Q: What are the two sequences?

A: The target is an NAD(P)H-dependent oxidoreductase from Faecalicoccus pleomorphus: MKKILFIVGSLRKNGFNEQLAKKTEELIGENAQVEYLDWSKVPFFNQDLEANLPVEVQEVKDKVRESDALWIFTPEYNHQIPGPLKNLLDWLSRGAPSVLKDKKVTFSAAGGGSGGANVRDLMMLLLNQMMMDTMNMPNTGIQISMEGFKTGQLVIEGLPLNQLKRQVKAFLDYIA

The starting design is a 77-residue minibinder: MKKIIKMAHKAVKFAVGLRLSKNEEEKKARAKKFRKDIKNLSKEEKKAVLKEALEMMEDEEEPYKEEIEILKKVLSE

Predicted complex (target, then binder):
């Protein structure tokens, strides 16, 4: 059974991208093992720290190394990849070879307006530059409704739900 | 993963790469690589790859319209 490491790209409790990850895990069901990466204590990237790698960085690198694939769930802040998530990825990209090289990955976004259309494009660019084995499409962007912002609840139904189901099926095949 | 599906993901990567390229030099390099990837595919296989790639891109057809037209051209050569 393949192990998919979920990286929720925001640390906010019960945030929209955590909810998207939980729905995705539900759709995966018993077809893969899902584990959530705990990256909350990863320090700011600093090249001076590479000689004596912080234990928190060692731990996230080990989790990535042990996984068969990654699934990144990202918000869109200022049309960009969130700073903390980028910082995590910067750490993971260090090494020769890095733990990211040739690692299979896909991504999804819950965001305002366009369902994270900009961050999804930027993820394709970034993960390719990090030499990952990226399933670029399908990928899923969930638009957070005005009601969703008021209640804090992400609603995944209709066409977006079908898109997420297609992404799950495609990624399970991709990593098989 | 089936040969056609694997190549369809490469076709999607090519189309995405065209959209995200900074200049014509990068676009040409991506096209050269993709032509090498598909060099040994039959005409029937190229059609199957295109069909799969378009299904993968179903929700992104309008934003990627120009890149899809280039993809169609390359897979018809």
């Amino acid at each position: 059974m393949k192990k998919i490491l979920f990286i929720v790209g925001s640390l906010r409790k019960n945030g929209f991208n955590e909810q998207l990850a939980k729905k995705t895990e539900e759709l995966i069901g018993e077809n893969a093992q899902v584990e959530y990466l705990d990256w909350s204590k990863v320090p700011f990237f600093n090249q001076d720290l590479e000689a004596n790698l912080p234990v928190e960085v060692q731990e996230v690198k080990d989790k990535v190394r042990e996984s068969d694939a990654l699934w990144i769930f990202t918000p869109e802040y200022n049309h960009q990849i969130p700073g903390p998530l980028k910082n995590l990825l910067d750490w993971l990209s260090r090494g020769a070879p890095s733990v990211l090289k040739d690692k299979k990955v896909t991504f999804s976004a819950a965001g305002g307006g366009s369902g994270g259309a900009n961050v999804r494009d930027l993820m394709m660019l970034l993960l390719n530059q990090m030499m990952m084995d990226t399933m670029n499409m399908p990928n899923t962007g969930i638009q957070i409704s005005m009601e969703g912002f008021k209640t804090g609840q992400l609603v995944i139904e209709g066409l977006p739900l079908n898109q997420l189901k297609r992404q799950v099926k495609a990624f399970l095949d991709y990593i098989a | 993963m089936k040969k056609i599906i694997k190549m369809a993901h490469k076709a999607v990567k090519f189309a995405v790469g065209l959209r995200l390229s900074k200049n014509e030099e990068e676009k040409k390099a991506r096209a050269k690589k993709f032509r090498k990837d598909i060099k040994n595919l039959s005409k029937e296989e190229k059609k199957a790859v295109l069909k799969e790639a378009l299904e993968m891109m179903e929700d992104e057809e309008e934003p990627y319209k120009e890149e899809i037209e280039i993809l169609k051209k390359v897979l018809s050569e």

Q: Where do they meet?

A: The binder's first, third and fourth helices face the target's helix from Ala117 to Gln129, its loop from Asp133 to Asn139, and nearby Arg166 and Tyr174. All structures and binding effects here are computed, not measured.

Q: Where does the binder stand with glutamine in place of Met56?

A: Far behind the starting design, by prediction. Met56, in the third helix, rests on the target's Pro138, while the mutant has no reliable pose. A polar amide may suit that nonpolar spot poorly.

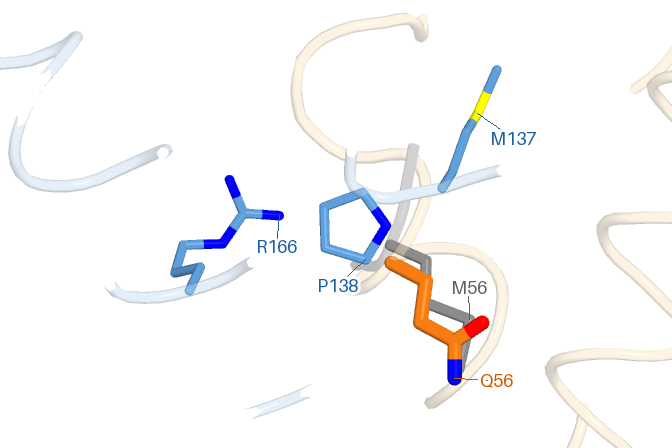
Glutamine in place of Met56 near target Met137, Pro138 and Arg166, with the old side chain gray, the new one orange and target residues blue. Each close-up shows one of several predicted models, with close polar atoms joined by dashes; only those that persist from model to model count as bonds in the text.

Q: Is alanine in place of Val16, with isoleucine in place of Glu60, an upgrade?

A: No, it's a large predicted downgrade. Val16, in the first helix, lies against the target's Met124. Glu60, in the fourth, pairs with target Arg120 and touches Met137. The mutant finds no convincing pose, and either lost packing or the lost salt bridge could be responsible.

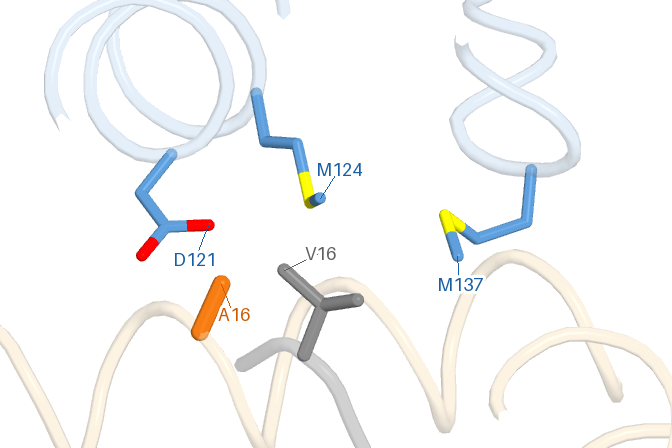
Alanine in place of Val16, near target Asp121, Met124 and Met137.

Q: Is arginine in place of Pro63 harmful or helpful?

A: Helpful, the predictions say, so this becomes the working design. Proline makes no lasting contact from the fourth helix, whereas arginine reaches the target's Ala117 and forms a salt bridge with Asp121. That seems to outweigh the like charge of target Arg120 nearby.

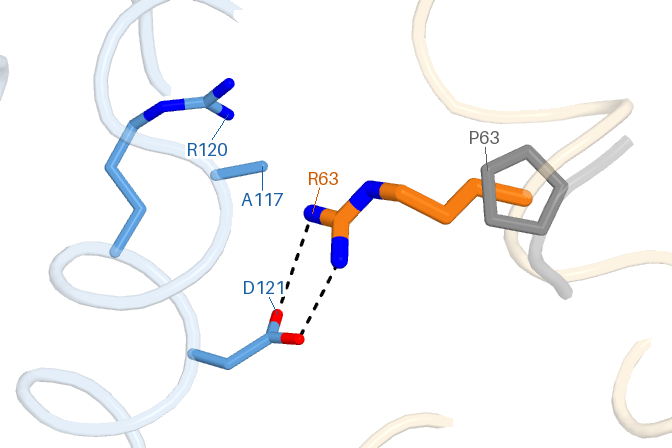
Arginine in place of Pro63, near target Ala117, Arg120 and Asp121.

Q: How does phenylalanine in place of Arg19, with tryptophan in place of Glu60, compare?

A: It is predicted to fall far behind the working design. The swaps remove salt bridges to the target's Asp121 and Arg120, respectively, and no dependable pose emerges. Lost charge pairing or added bulk could explain it.

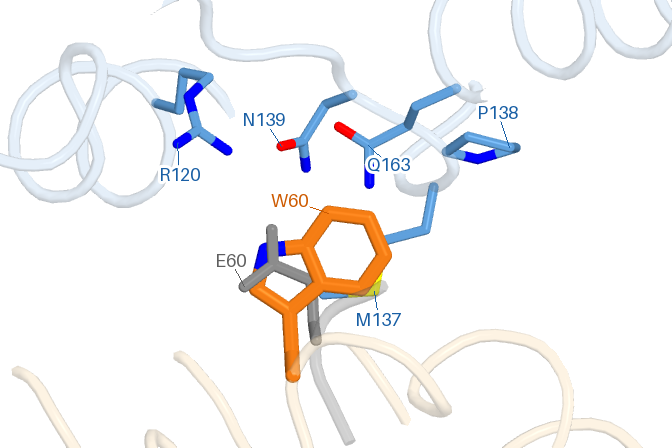
Tryptophan in place of Glu60, near target Arg120, Met137 and Asn139.

Q: Is isoleucine in place of Val12, with phenylalanine in place of Glu60, an upgrade?

A: Yes, a predicted upgrade, and both swaps carry forward. Ile12, in the first helix, keeps valine's contact with target Met137 and adds Asn136. Phe60 gives up the salt bridge but nestles among the target's Arg120, Asp121, Met124, Met137 and Asn139. Broader packing probably pays for the lost charge pair, though the credit can't be divided.

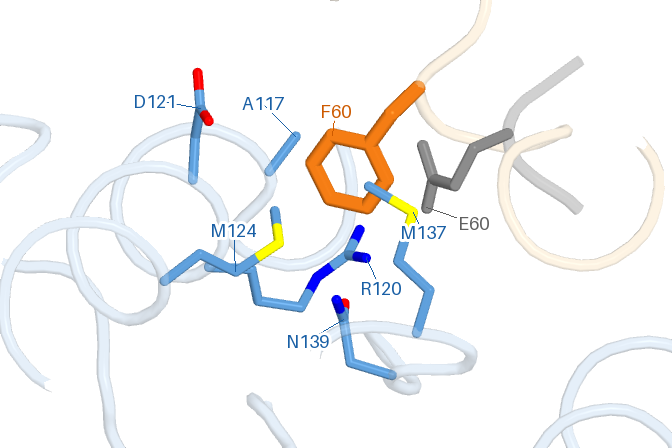
Phenylalanine in place of Glu60, near target Arg120, Asp121, Met124 and Met137.

Q: Is methionine in place of Leu20, with lysine in place of Glu55, harmful or helpful?

A: Harmful, as modelled. Met20 keeps leucine's contacts from the first helix to target Leu125 and Asn128, and adds Gln129. Glu55, in the third helix, has no stable contact by now, and lysine just grazes target Arg166. Repulsion between those positive charges may contribute.

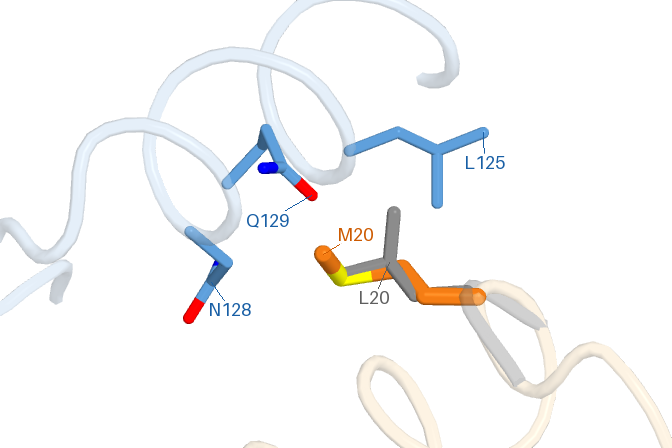
Methionine in place of Leu20, near target Leu125, Asn128 and Gln129.

Q: Where does valine in place of Met57 stand?

A: Far behind in the predictions. Met57, in the third helix, leans on the target's Met137, and the mutant has no trustworthy pose. Valine is also nonpolar, but is probably too short, and its branching suits helices less well.

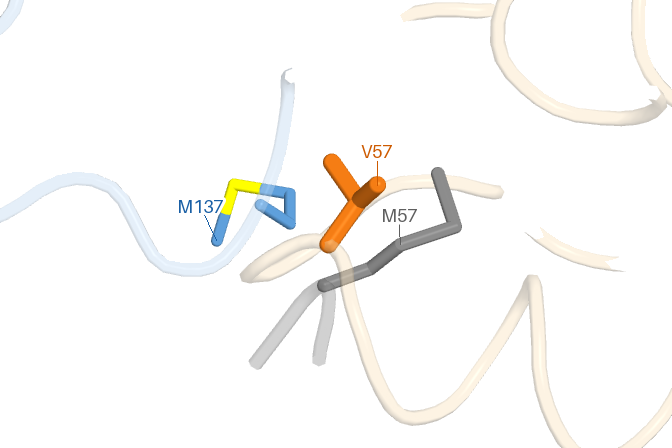
Valine in place of Met57, near target Met137.

Q: Is phenylalanine in place of Val16, with valine in place of Leu20, an upgrade?

A: No, the computed result is a steep downgrade. Val16 fits against target Met124, Asn128 and Asn136, and Leu20 against Leu125 and Asn128. The mutant's pose is unresolved. The ring might crowd the surface, or the shorter valine might leave a gap.

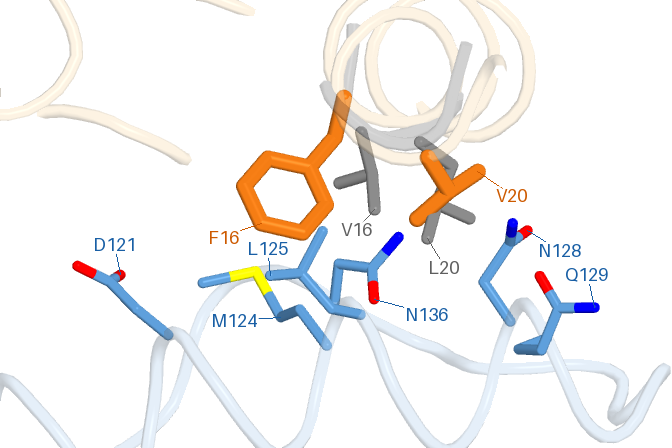
Phenylalanine in place of Val16 and valine in place of Leu20, near target Met124, Leu125 and Asn128.

Q: Does leucine in place of Met7 help or harm?

A: It is predicted to help, and joins the working design. Neither side chain at this first-helix position holds a contact with the target, so the contacts don't explain the gain.

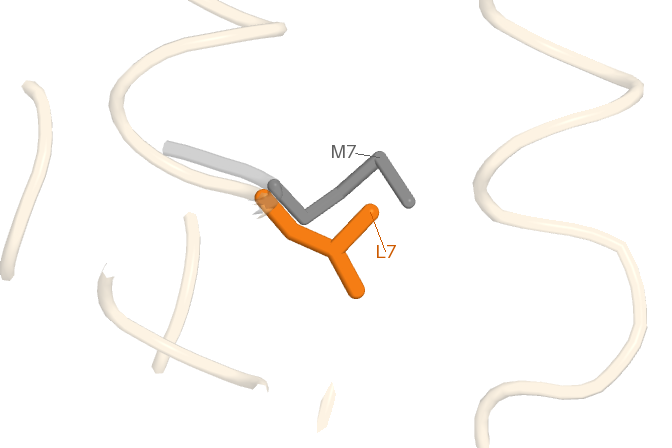
Leucine in place of Met7, with no target residue close enough to draw.

Q: Where does isoleucine in place of Lys13, with serine in place of Val16, land?

A: Behind the working design, by prediction. Lys13, in the first helix, only brushes target Asn128, Met132 and Asn136, while isoleucine settles on Met124, Leu125 and Asn128. But small, polar Ser16 keeps just a faint touch on Met124, and the binder shifts. The new packing apparently fails to replace the old.

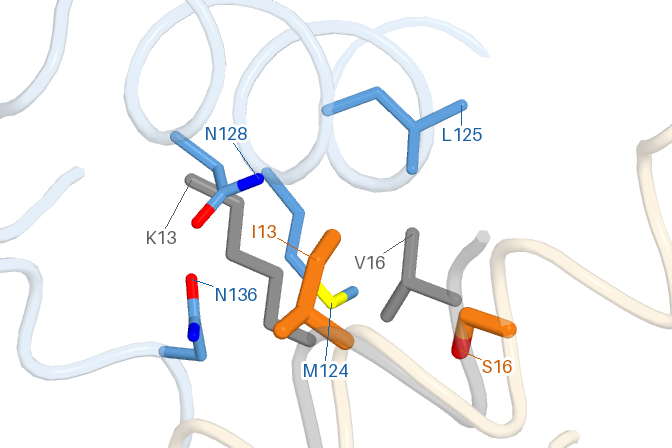
Isoleucine in place of Lys13 and serine in place of Val16, with the old binder laid onto the new pose, near target Met124, Leu125, Asn128 and Asn136.

Q: Is arginine in place of Lys3, with lysine in place of Arg63, an upgrade?

A: No, it's a predicted sideways move, and neither swap stays. Position 3 remains clear of the target. Lys63 retains arginine's contact with target Ala117 and hydrogen bond to Asn118, and touches Asp121 without the salt bridge. That suggests the bridge itself is dispensable.

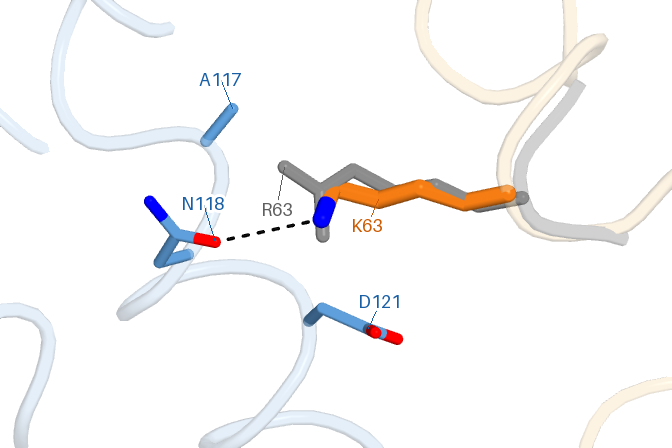
Lysine in place of Arg63, near target Ala117, Asn118 and Asp121.

Q: Is isoleucine in place of Lys28 harmful or helpful?

A: Neither, by prediction, so lysine stays. This second-helix position makes no sustained target contact with either side chain.

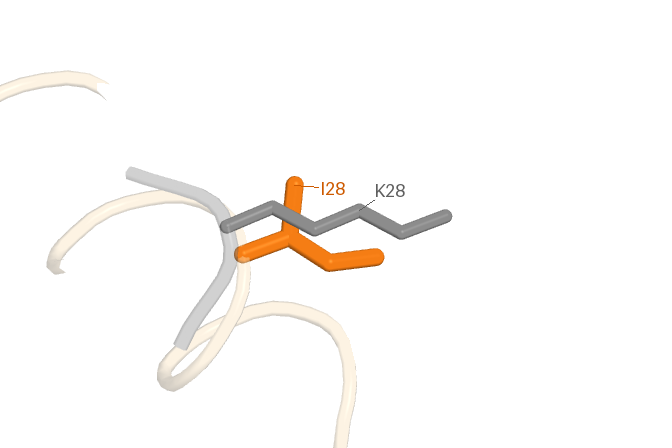
Isoleucine in place of Lys28, with no target residue close enough to draw.

Q: How does tyrosine in place of Phe60 rank?

A: Behind the working design in predicted binding. Tyrosine gains hydrogen bonds to the target's Arg120 and Asn139 and still touches Met124 and Met137, but loses phenylalanine's packing against Arg120 and Asp121. The binder's Asp59 also loses a salt bridge to Arg120. Accommodating the hydroxyl seems to cost more than its bonds return.

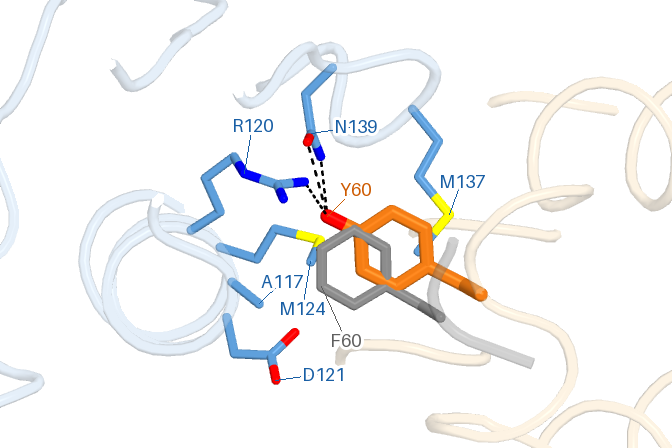
Tyrosine in place of Phe60, near target Arg120, Met124, Met137 and Asn139.

Q: Is arginine in place of Lys13, with glycine in place of Glu58, an upgrade?

A: Yes, it's a computed upgrade, and both are kept. Where lysine only skims the target, Arg13 forms a salt bridge with Asp133 and hydrogen bonds to Tyr174 and the backbone of Thr134. Gly58, in a loop, gives up glutamate's salt bridge to target Arg166. Arginine's ability to bond in several directions is a plausible cause, but the swaps aren't separated.

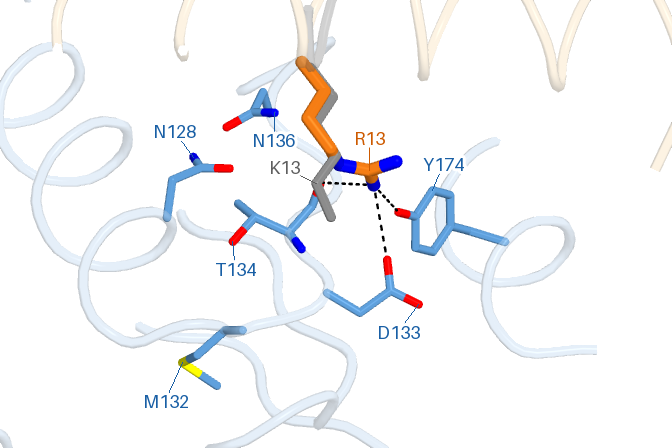
Arginine in place of Lys13, near target Asp133, Thr134 and Tyr174.

Q: Is asparagine in place of Tyr64 harmful or helpful?

A: Very harmful, according to the predictions. From the fourth helix, Tyr64 hydrogen-bonds to target Asp121 and lies against it and Met124. Asparagine, presumably too short, does neither. The binder's Arg19 also loses its bridge to Asp121, so the ring may support neighbouring contacts.

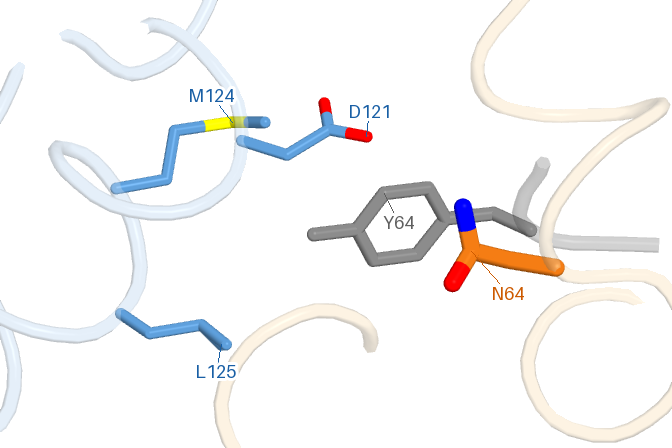
Asparagine in place of Tyr64, near target Asp121, Met124 and Leu125.

Q: Where does phenylalanine in place of His9, with alanine in place of Met57, stand?

A: Far behind, as computed. Phe9, in the first helix, preserves histidine's contacts with target Met135 and Tyr174 and adds Ala170. Ala57 hardly reaches Met137. Given the valine mutant, shortening Met57 is the likelier cause.

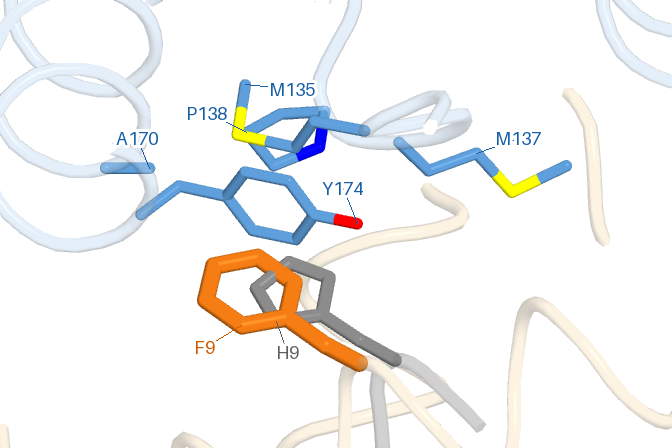
Phenylalanine in place of His9, near target Met135, Ala170 and Tyr174.

Q: Is tyrosine in place of His9, with valine in place of Arg13, an upgrade?

A: No, a large downgrade is expected. Tyr9 still sits against target Met135 and Tyr174, but Val13 merely grazes Asn128 and Asn136. Losing arginine's bonds to Asp133, Thr134 and Tyr174 probably matters most, although tyrosine could contribute.

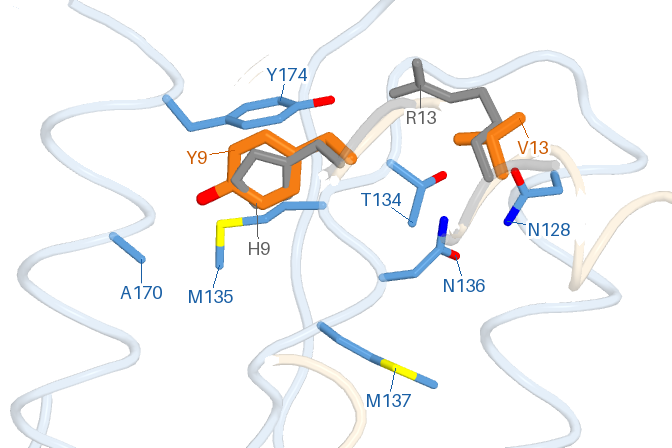
Tyrosine in place of His9 and valine in place of Arg13, near target Thr134, Met135, Asn136 and Tyr174.

Q: Which design is best overall?

A: The one carrying Leu7, Ile12, Arg13, Gly58, Phe60 and Arg63, predicted to bind far better than the start, with a confidently modelled interface: MKKIIKLAHKAIRFAVGLRLSKNEEEKKARAKKFRKDIKNLSKEEKKAVLKEALEMMGDFEERYKEEIEILKKVLSE

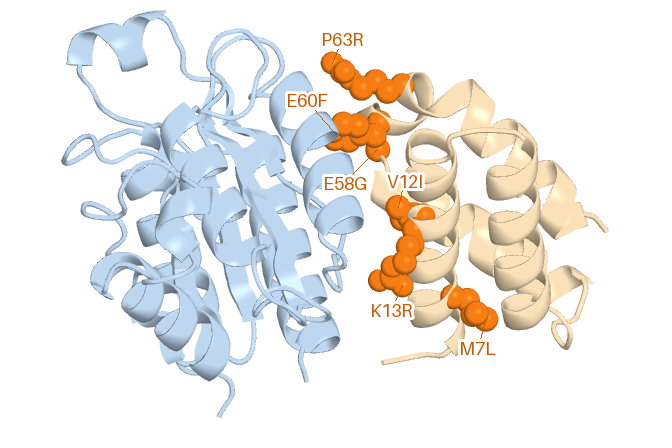
The final complex, with the target pale blue, the binder pale orange and side chains that differ from the start as orange spheres.

Q: What does this target want from a binder?

A: The predictions favor nonpolar cover over the target's Met124, Leu125 and Met137, supplied by the binder's Ile12, Val16, Leu20, Met56, Met57 and Phe60, with His9 against target Met135 and Tyr174. Around that core, they favor the binder's Arg13 facing Asp133, and its Arg19, Tyr64 and a long positive side chain at 63 around Asp121.

They disfavor shortening Met57 or Tyr64, making Met56 polar, and adding a hydroxyl to Phe60. Replacing Val16 or Arg19, or putting an aliphatic side chain at 13, also looks risky, though those swaps only appear in pairs.